Researcher: The target is a cupin domain protein from Gimesia.

Its sequence: MTDEPEPLKDASHLYEVERTEYHAQRPGFRIIELQISPTQNVPWHFHSQIQDTFYVIEGVLKIYLQDPQEEITLNAGETYSVQPRRPHLVTNAATSSTTFLVLQGIGEYDFVPLNEEAH

The starting nanobody: QVQLQESGGGLVQAGGSLRLSCAAAGRGISINNAGWFRQAPGKEREFVGTMPWVVDFTYYADSVKGRFIISRDNAKNTVYLQMNSLKPEDTAVYYCAALIRRYDSFVTKTYWGQGTQVTVSS

Predicted structure:
């Protein structure tokens, strides 16, 4: 029995970042630039239909994944793609802000937050 | 309402130690990440270190690495900063920052303490 909340079409109220900039916003596809502080993260979640592709511009991104469990560290210029329905947590592993792109698509965006304790 | 309460600051001689505490109070909350920042007079606020709550990975600024240790007590929703081998350059107001998630909404926000003064005399 899973304790998962309803998918959200807009997750901008669920977590904080230092800066957000949209580079593309088209039906089924978007490119977002995010900047997070050393204490901010994108909490555990998955997307039902879209793939996330991360591209680090500056700093160090550390992505924790489930199904299967993995830890991925990305330096500037490096990428990693997370398939639909794969739980992930996006953190800053630098001592200053980390800036990265998230290329999202193809498909309808949603955000399904996960309770870490219910894992 | 979520509140952070910092404690443990004070005056200490160089070479000494202090332990700061930051307790999160509120109903239906969990800490996802916690960290410490400091601001010396006339300087910008600087990062000291963080401890993500859900993974075992702690980051420290180079200037404090090896001397400062972050720890936590999950039962008390409290994060600690153990400061050893203190130097006059460590004199600053220390701020706790906690990334706190509410169980019922999944909303995650950063909360800041009011700051606690640490003064290291020669």
């Amino acid at each position: 029995m899973t304790d998962e909340p309803e998918p959200l079409k807009d997750a901008s109220h669920l977590y904080e970042v230092e800066r957000t900039e949209y580079h593309a916003q088209r039906p089924g596809f978007r490119i977002i630039e995010l900047q997070i502080s050393p204490t901010q993260n994108v909490p555990w979640h998955f997307h039902s239909q879209i793939q996330d592709t991360f591209y680090v511009i500056e700093g160090v991104l550390k992505i924790y994944l489930q199904d299967p469990q993995e830890e991925i560290t990305l330096n500037a210029g490096e990428t990693y793609s997370v398939q639909p329905r794969r739980p992930h947590l996006v953190t800053n592993a630098a001592t200053s802000s980390t800036t990265f792109l998230v290329l999202q698509g193809i498909g309808e965006y949603d955000f399904v937050p996960l309770n870490e304790e219910a894992h | 309402q979520v509140q952070l309460q910092e404690s443990g600051g004070g005056l200490v001689q160089a070479g000494g130690s202090l332990r700061l505490s930051c307790a999160a109070a509120g109903r239906g909350i969990s800490i996802n990440n916690a960290g410490w920042f400091r601001q010396a007079p006339g300087k910008e606020r600087e990062f000291v270190g963080t401890m993500p709550w859900v993974v075992d990975f702690t980051y420290y600024a180079d200037s404090v690495k090896g001397r400062f240790i972050i720890s936590r007590d999950n039962a008390k929703n409290t994060v600690y900063l153990q400061m050893n081998s203190l130097k006059p350059e460590d004199t600053a107001v220390y701020y706790c920052a906690a990334l706190i998630r509410r169980y019922d909404s999944f909303v995650t926000k950063t909360y800041w303490g009011q700051g606690t003064q640490v003064t290291v005399s020669s």

Modeller: All structures and binding effects here are computed predictions, so experiments might show something different.

Researcher: The first trial changes the binder's tyrosine 59 to isoleucine, in CDR2. What happens?

Modeller: Predicted affinity is far higher, and this becomes the reference, the design that further mutations build on. The starting nanobody cannot be placed reliably on the target, whereas now Ile59 rests against target Ala93. A compact nonpolar side chain may suit that small hydrophobic spot.

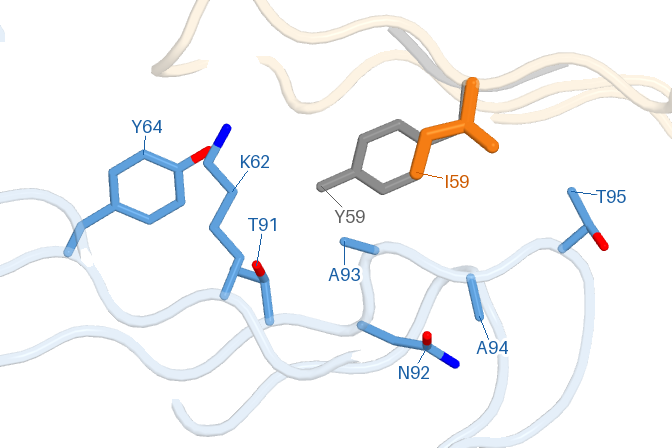
Tyrosine 59 to isoleucine, with the old side chain gray, the new one orange, and target residues, including Asn92 and Ala93, blue. The close-ups each come from a single predicted structure, whose polar contacts are dashed; the text goes by what most predictions agree on, which may be fewer bonds.

Researcher: What about serine 30 to arginine in CDR1, with threonine 108 to tyrosine in CDR3?

Modeller: The pair is predicted to be advantageous and is kept. Tyr108 preserves threonine's backbone hydrogen bond to target Leu14, while its ring reaches Pro43 and it hydrogen bonds to Glu116. Arg30, like serine, only grazes Glu116. That suggests tyrosine contributes more, but neither mutation is tested alone.

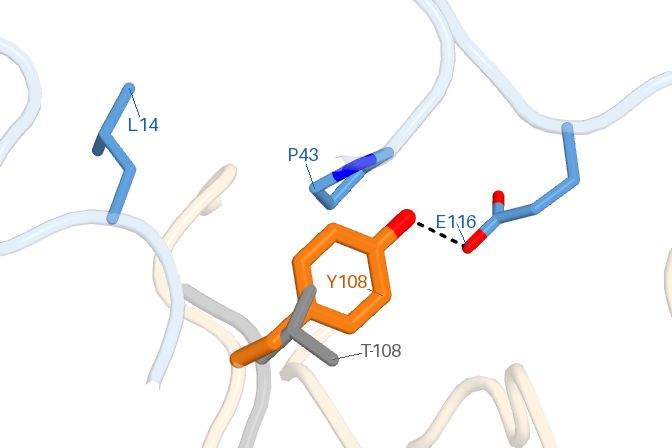
Threonine 108 to tyrosine, with target Leu14, Pro43 and Glu116.

Researcher: And lysine 109 to tyrosine, in CDR3?

Modeller: It is predicted to bind more weakly, so lysine stays. Either residue only brushes target Glu16. Removing positive charge near that acid may matter, as may the lost salt bridge between binder Arg101 and target Glu116, but the contacts give no clear explanation.

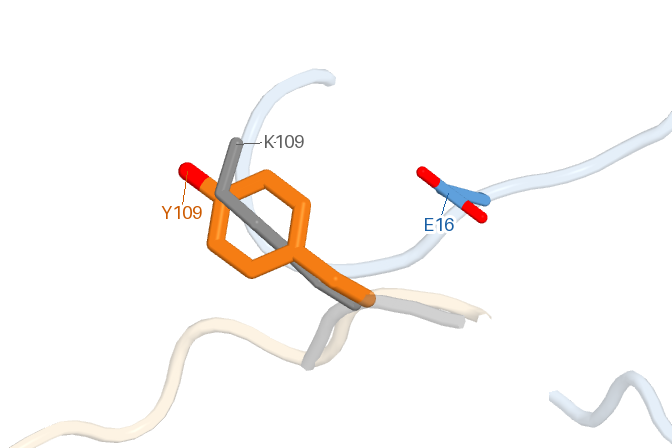
Lysine 109 to tyrosine, beside target Glu16.

Researcher: How does threonine 50 to phenylalanine fare, in CDR2?

Modeller: Predicted affinity is lower, and the reference stands. Threonine lies against target Pro38 and Thr39; phenylalanine keeps only Thr39, and binder Phe57 leaves target Ala93. The ring may fit this loop poorly, outweighing a new salt bridge from binder Arg30 to target Glu117.

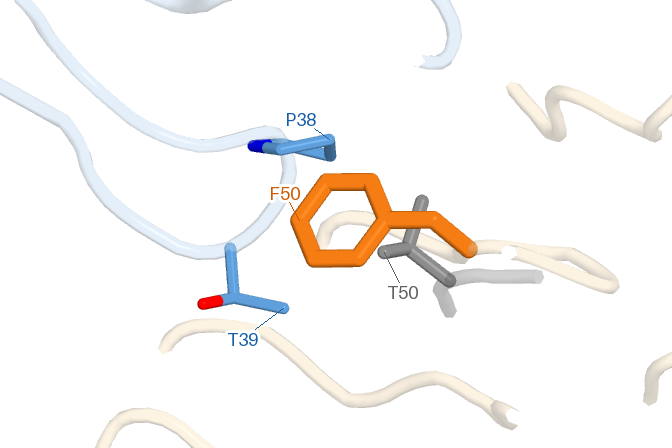
Threonine 50 to phenylalanine, with target Pro38 and Thr39.

Researcher: Next come phenylalanine 57 to arginine in CDR2, and leucine 99 to methionine and tyrosine 103 to arginine in CDR3.

Modeller: Together they are predicted to be advantageous, and all enter the reference. Phe57 leans on target Lys62 and Ala93; Arg57 keeps Ala93 and hydrogen bonds to Tyr64, Thr91 and the Asn92 backbone. Flexible Met99 settles against target Gln40, Asn41 and Pro43, where leucine makes little contact. Position 103 has no lasting contact either way. The credit cannot be divided.

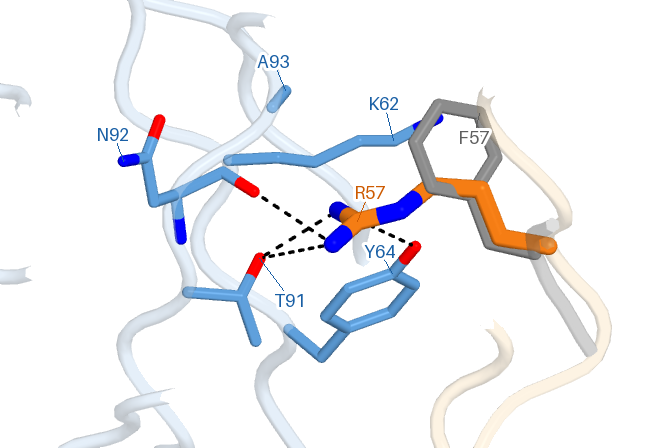
Phenylalanine 57 to arginine, with target Lys62, Tyr64, Thr91, Asn92 and Ala93.

Researcher: What of asparagine 33 to glutamine in CDR1, plus proline 52 to leucine in CDR2?

Modeller: This design is predicted to bind more tightly and becomes the reference. The longer Gln33 keeps a hydrogen bond to the target's Pro38 backbone and trades one to Thr39 for one to Asn41. Leu52 meets target Thr91, where proline has no steady partner. Binder Arg57, however, loses its bonds to Thr91 and Asn92.

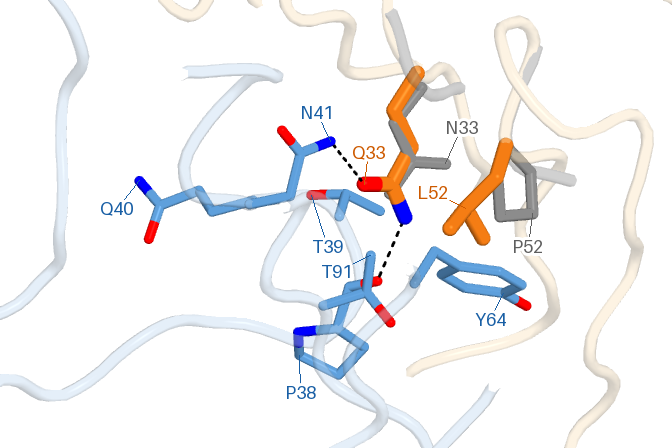
Asparagine 33 to glutamine and proline 52 to leucine, with target Pro38, Thr39, Asn41 and Thr91.

Researcher: And changing glutamine 33 to asparagine again, alone?

Modeller: That is predicted to be tolerated, with little change, and the reference keeps glutamine. The bond to target Asn41 goes, while Arg57 regains its lost bonds. Either amide seems to serve here, which suggests that Leu52 drives the preceding gain.

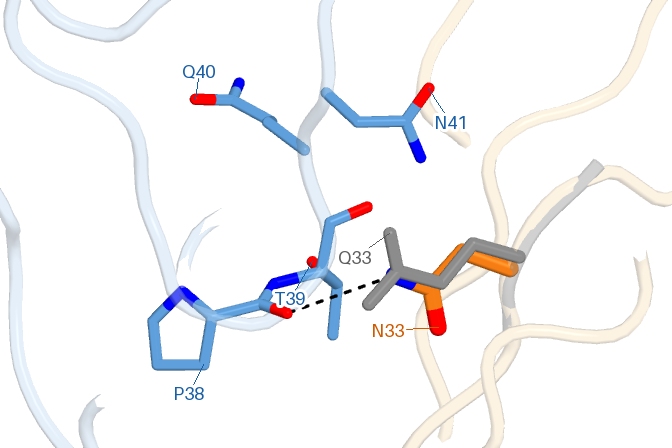
Glutamine 33 to asparagine, beside target Pro38 through Asn41.

Researcher: What about asparagine 32 to aspartate in CDR1, with methionine 99 to leucine?

Modeller: Predicted affinity is about level, so neither is adopted. Aspartate, similar in shape to asparagine, still hydrogen bonds to target Asn41. Leucine gives up methionine's packing, perhaps offset by a new bond from binder Thr110 to target Glu16.

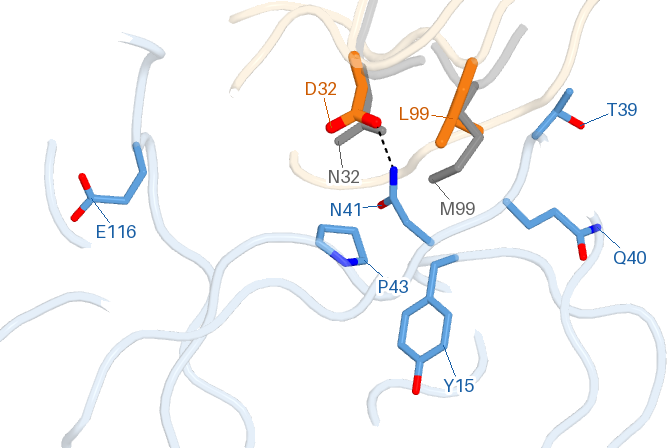
Methionine 99 to leucine and asparagine 32 to aspartate, with target Gln40, Asn41 and Pro43.

Researcher: Now glycine 35 to alanine in CDR1, with tyrosine 108 to asparagine and threonine 110 to serine in CDR3?

Modeller: These are predicted to be tolerated without clear gain, leaving the reference unchanged. Asn108 loses tyrosine's contacts with target Tyr15, Pro43 and Glu116, but keeps the backbone bond to Leu14 and adds a side-chain bond there. Ala35 presses on target Thr39, which glycine hardly reaches, and Ser110 still bonds to Glu16. Gains and losses may cancel.

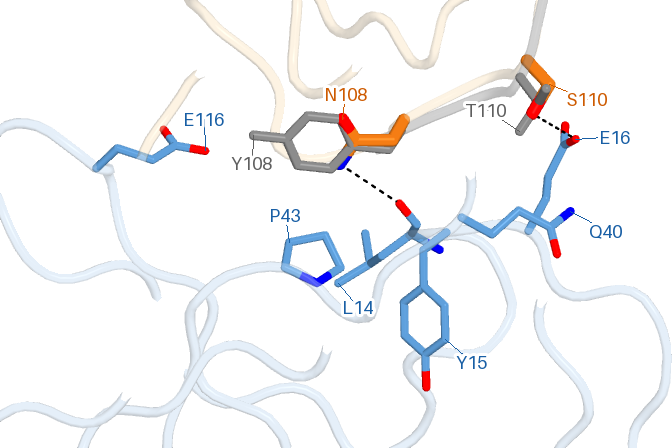
Tyrosine 108 to asparagine and threonine 110 to serine, with target Leu14, Glu16 and Pro43.

Researcher: What comes of glycine 35 to glutamine, valine 54 to tyrosine in CDR2, and tyrosine 108 to tryptophan?

Modeller: Predicted affinity is higher, and all are carried forward. Gln35 lies against target Pro38 and Thr39, hydrogen bonding to the Pro38 backbone. Tyr54 extends valine's contact with target Glu116 to Glu117 and His119. Trp108 keeps the Leu14 bond and covers Pro43 and Glu116, while binder Arg30 gains a salt bridge to Glu116. The larger side chains plausibly fill spare room, though none is isolated.

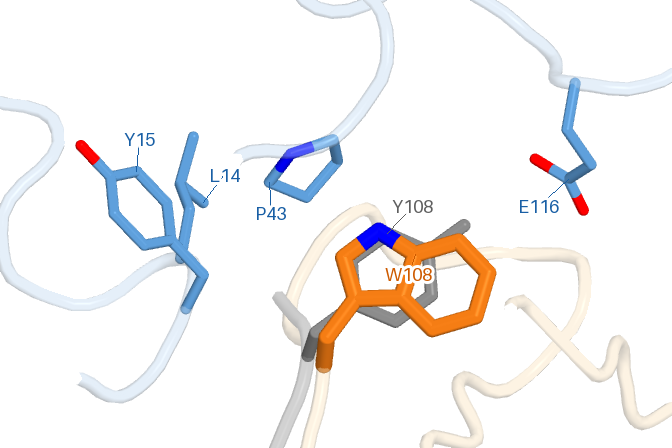
Tyrosine 108 to tryptophan, with target Leu14, Tyr15, Pro43 and Glu116.

Researcher: And glutamine 33 to asparagine, tyrosine 54 to valine and isoleucine 59 to tyrosine?

Modeller: The combination is predicted to be damaging and is dropped. Asn33 loses glutamine's hydrogen bonds to target Pro38, Thr39 and Asn41. Val54 touches target Trp44 and Glu116 but gives up Glu117 and His119, and Arg30's salt bridge goes. Tyr59 still meets target Ala93 and adds a bond to the Asn92 backbone, so the shortened side chains may be the greater cost.

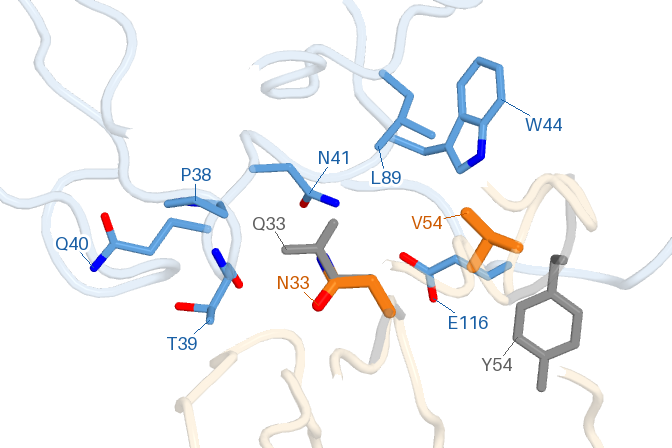
Tyrosine 54 to valine and glutamine 33 to asparagine, with target Thr39, Asn41, Trp44 and Glu116.

Researcher: What about asparagine 32 to tyrosine, glutamine 33 to serine and threonine 50 to tyrosine?

Modeller: Predicted affinity is far lower, and the reference stands. No reliable binding arrangement emerges, so new contacts cannot be read. Removing the amides that bond to target Asn41 while adding bulky rings may disrupt the fit to that loop.

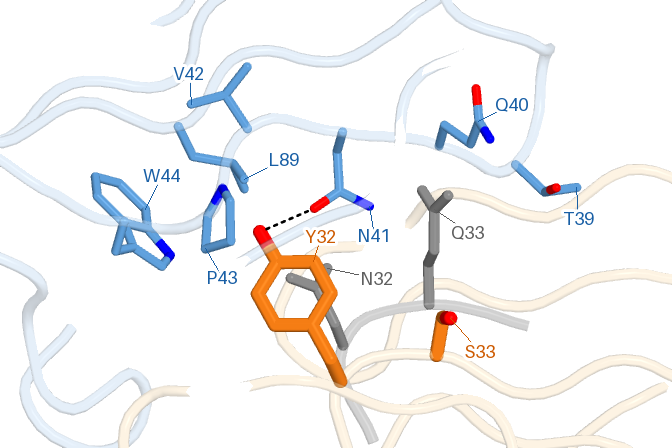
Asparagine 32 to tyrosine and glutamine 33 to serine, with target Thr39, Asn41 and Pro43.

Researcher: And arginine 30 to lysine, glutamine 33 to histidine and, in CDR2, valine 55 to leucine?

Modeller: This set is predicted to be severely damaging and is not kept. The binder's placement becomes uncertain. In the reference, Arg30 pairs with target Glu116, Gln33 bonds to the Pro38 loop, and Val55 touches Tyr64 and His119. Histidine may not reproduce glutamine's bonds, but any of these mutations could be responsible.

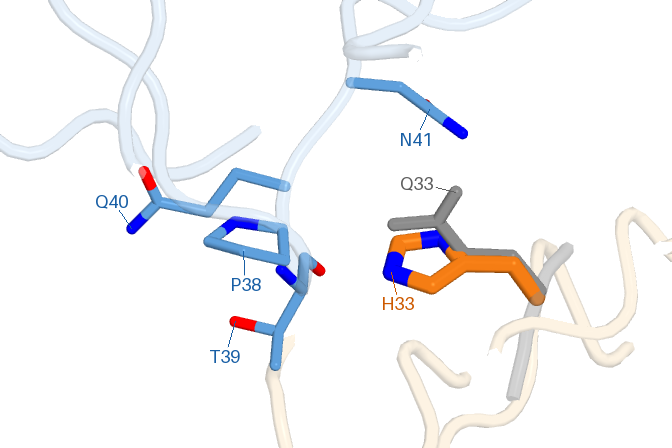
Glutamine 33 to histidine, overlaid on the reference's pose, with target Pro38 through Asn41.

Researcher: How about asparagine 32 to tyrosine with arginine 101 to lysine, in CDR3?

Modeller: The variant is predicted to bind far more weakly, so the reference holds. It has no dependable pose. Asn32's bond to target Asn41 is at stake, as are Arg101's hydrogen bond to Asn115 and salt bridge to Glu116. Both designs containing Tyr32 fare badly, which casts suspicion on the ring, though lysine also lacks arginine's broad hydrogen-bonding group.

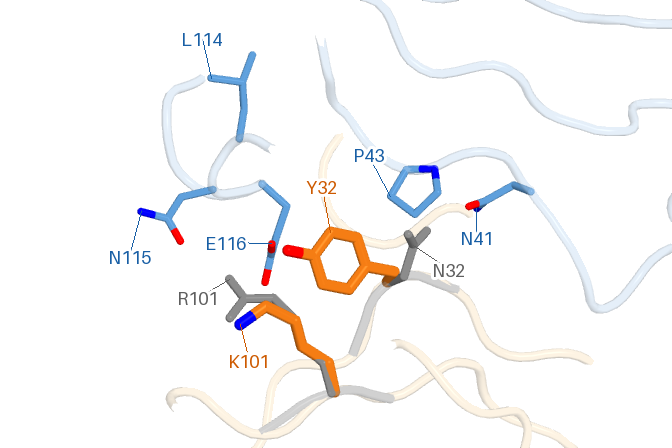
Asparagine 32 to tyrosine and arginine 101 to lysine, overlaid on the reference's pose, with target Asn41, Asn115 and Glu116.

Researcher: And glutamine 33 to tyrosine alone?

Modeller: Predicted affinity is much lower, and glutamine stays. The binder sits differently, with Tyr33 against target Pro43 and without glutamine's bonds to Pro38, Thr39 and Asn41. A large ring probably cannot take the amide's place along that loop.

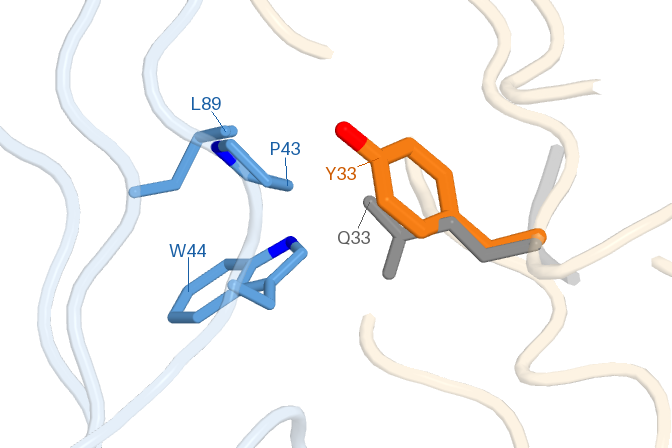
Glutamine 33 to tyrosine, with the old binder overlaid on the new pose, near target Pro43, Trp44 and Leu89.

Researcher: Which design is best overall?

Modeller: The reference from the tenth trial, with a confidently modelled interface and far higher predicted affinity than the start. It carries Arg30, Gln33, Gln35, Leu52, Tyr54, Arg57, Ile59, Met99, Arg103 and Trp108.

Its sequence: QVQLQESGGGLVQAGGSLRLSCAAAGRGIRINQAQWFRQAPGKEREFVGTMLWYVDRTIYADSVKGRFIISRDNAKNTVYLQMNSLKPEDTAVYYCAAMIRRRDSFVWKTYWGQGTQVTVSS

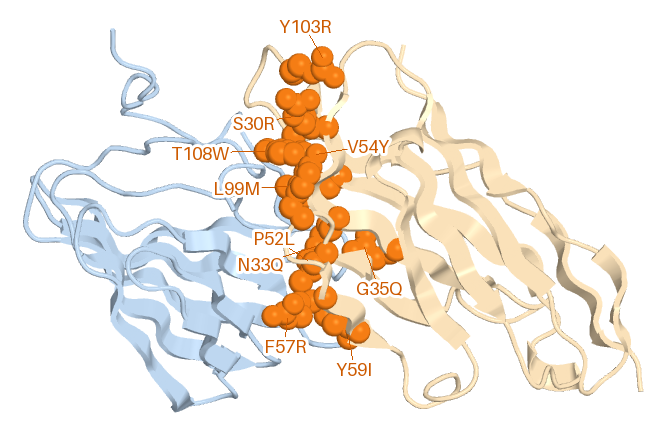
The final complex, with the target pale blue, the binder pale orange and side chains that differ from the start as orange spheres.

Researcher: What does this target want from a binder?

Modeller: The predictions favor amides at binder positions 32, 33 and 35, hydrogen bonding along the target loop from Pro38 to Asn41. Around target Glu116, they favor arginines at 30 and 101 for salt bridges and aromatic rings at 54 and 108 for packing, with the backbone of 108 bonded to Leu14. Nonpolar side chains suit 59 against target Ala93, 52 against Tyr64 and Thr91, and 99 against Asn41 and Pro43, while Arg57 pairs with target Glu71.

They disfavor tyrosine at binder positions 33 and 109 and phenylalanine at 50. Tyrosine at 59 also looks best avoided, as does tyrosine at 32, though that appears only alongside other mutations.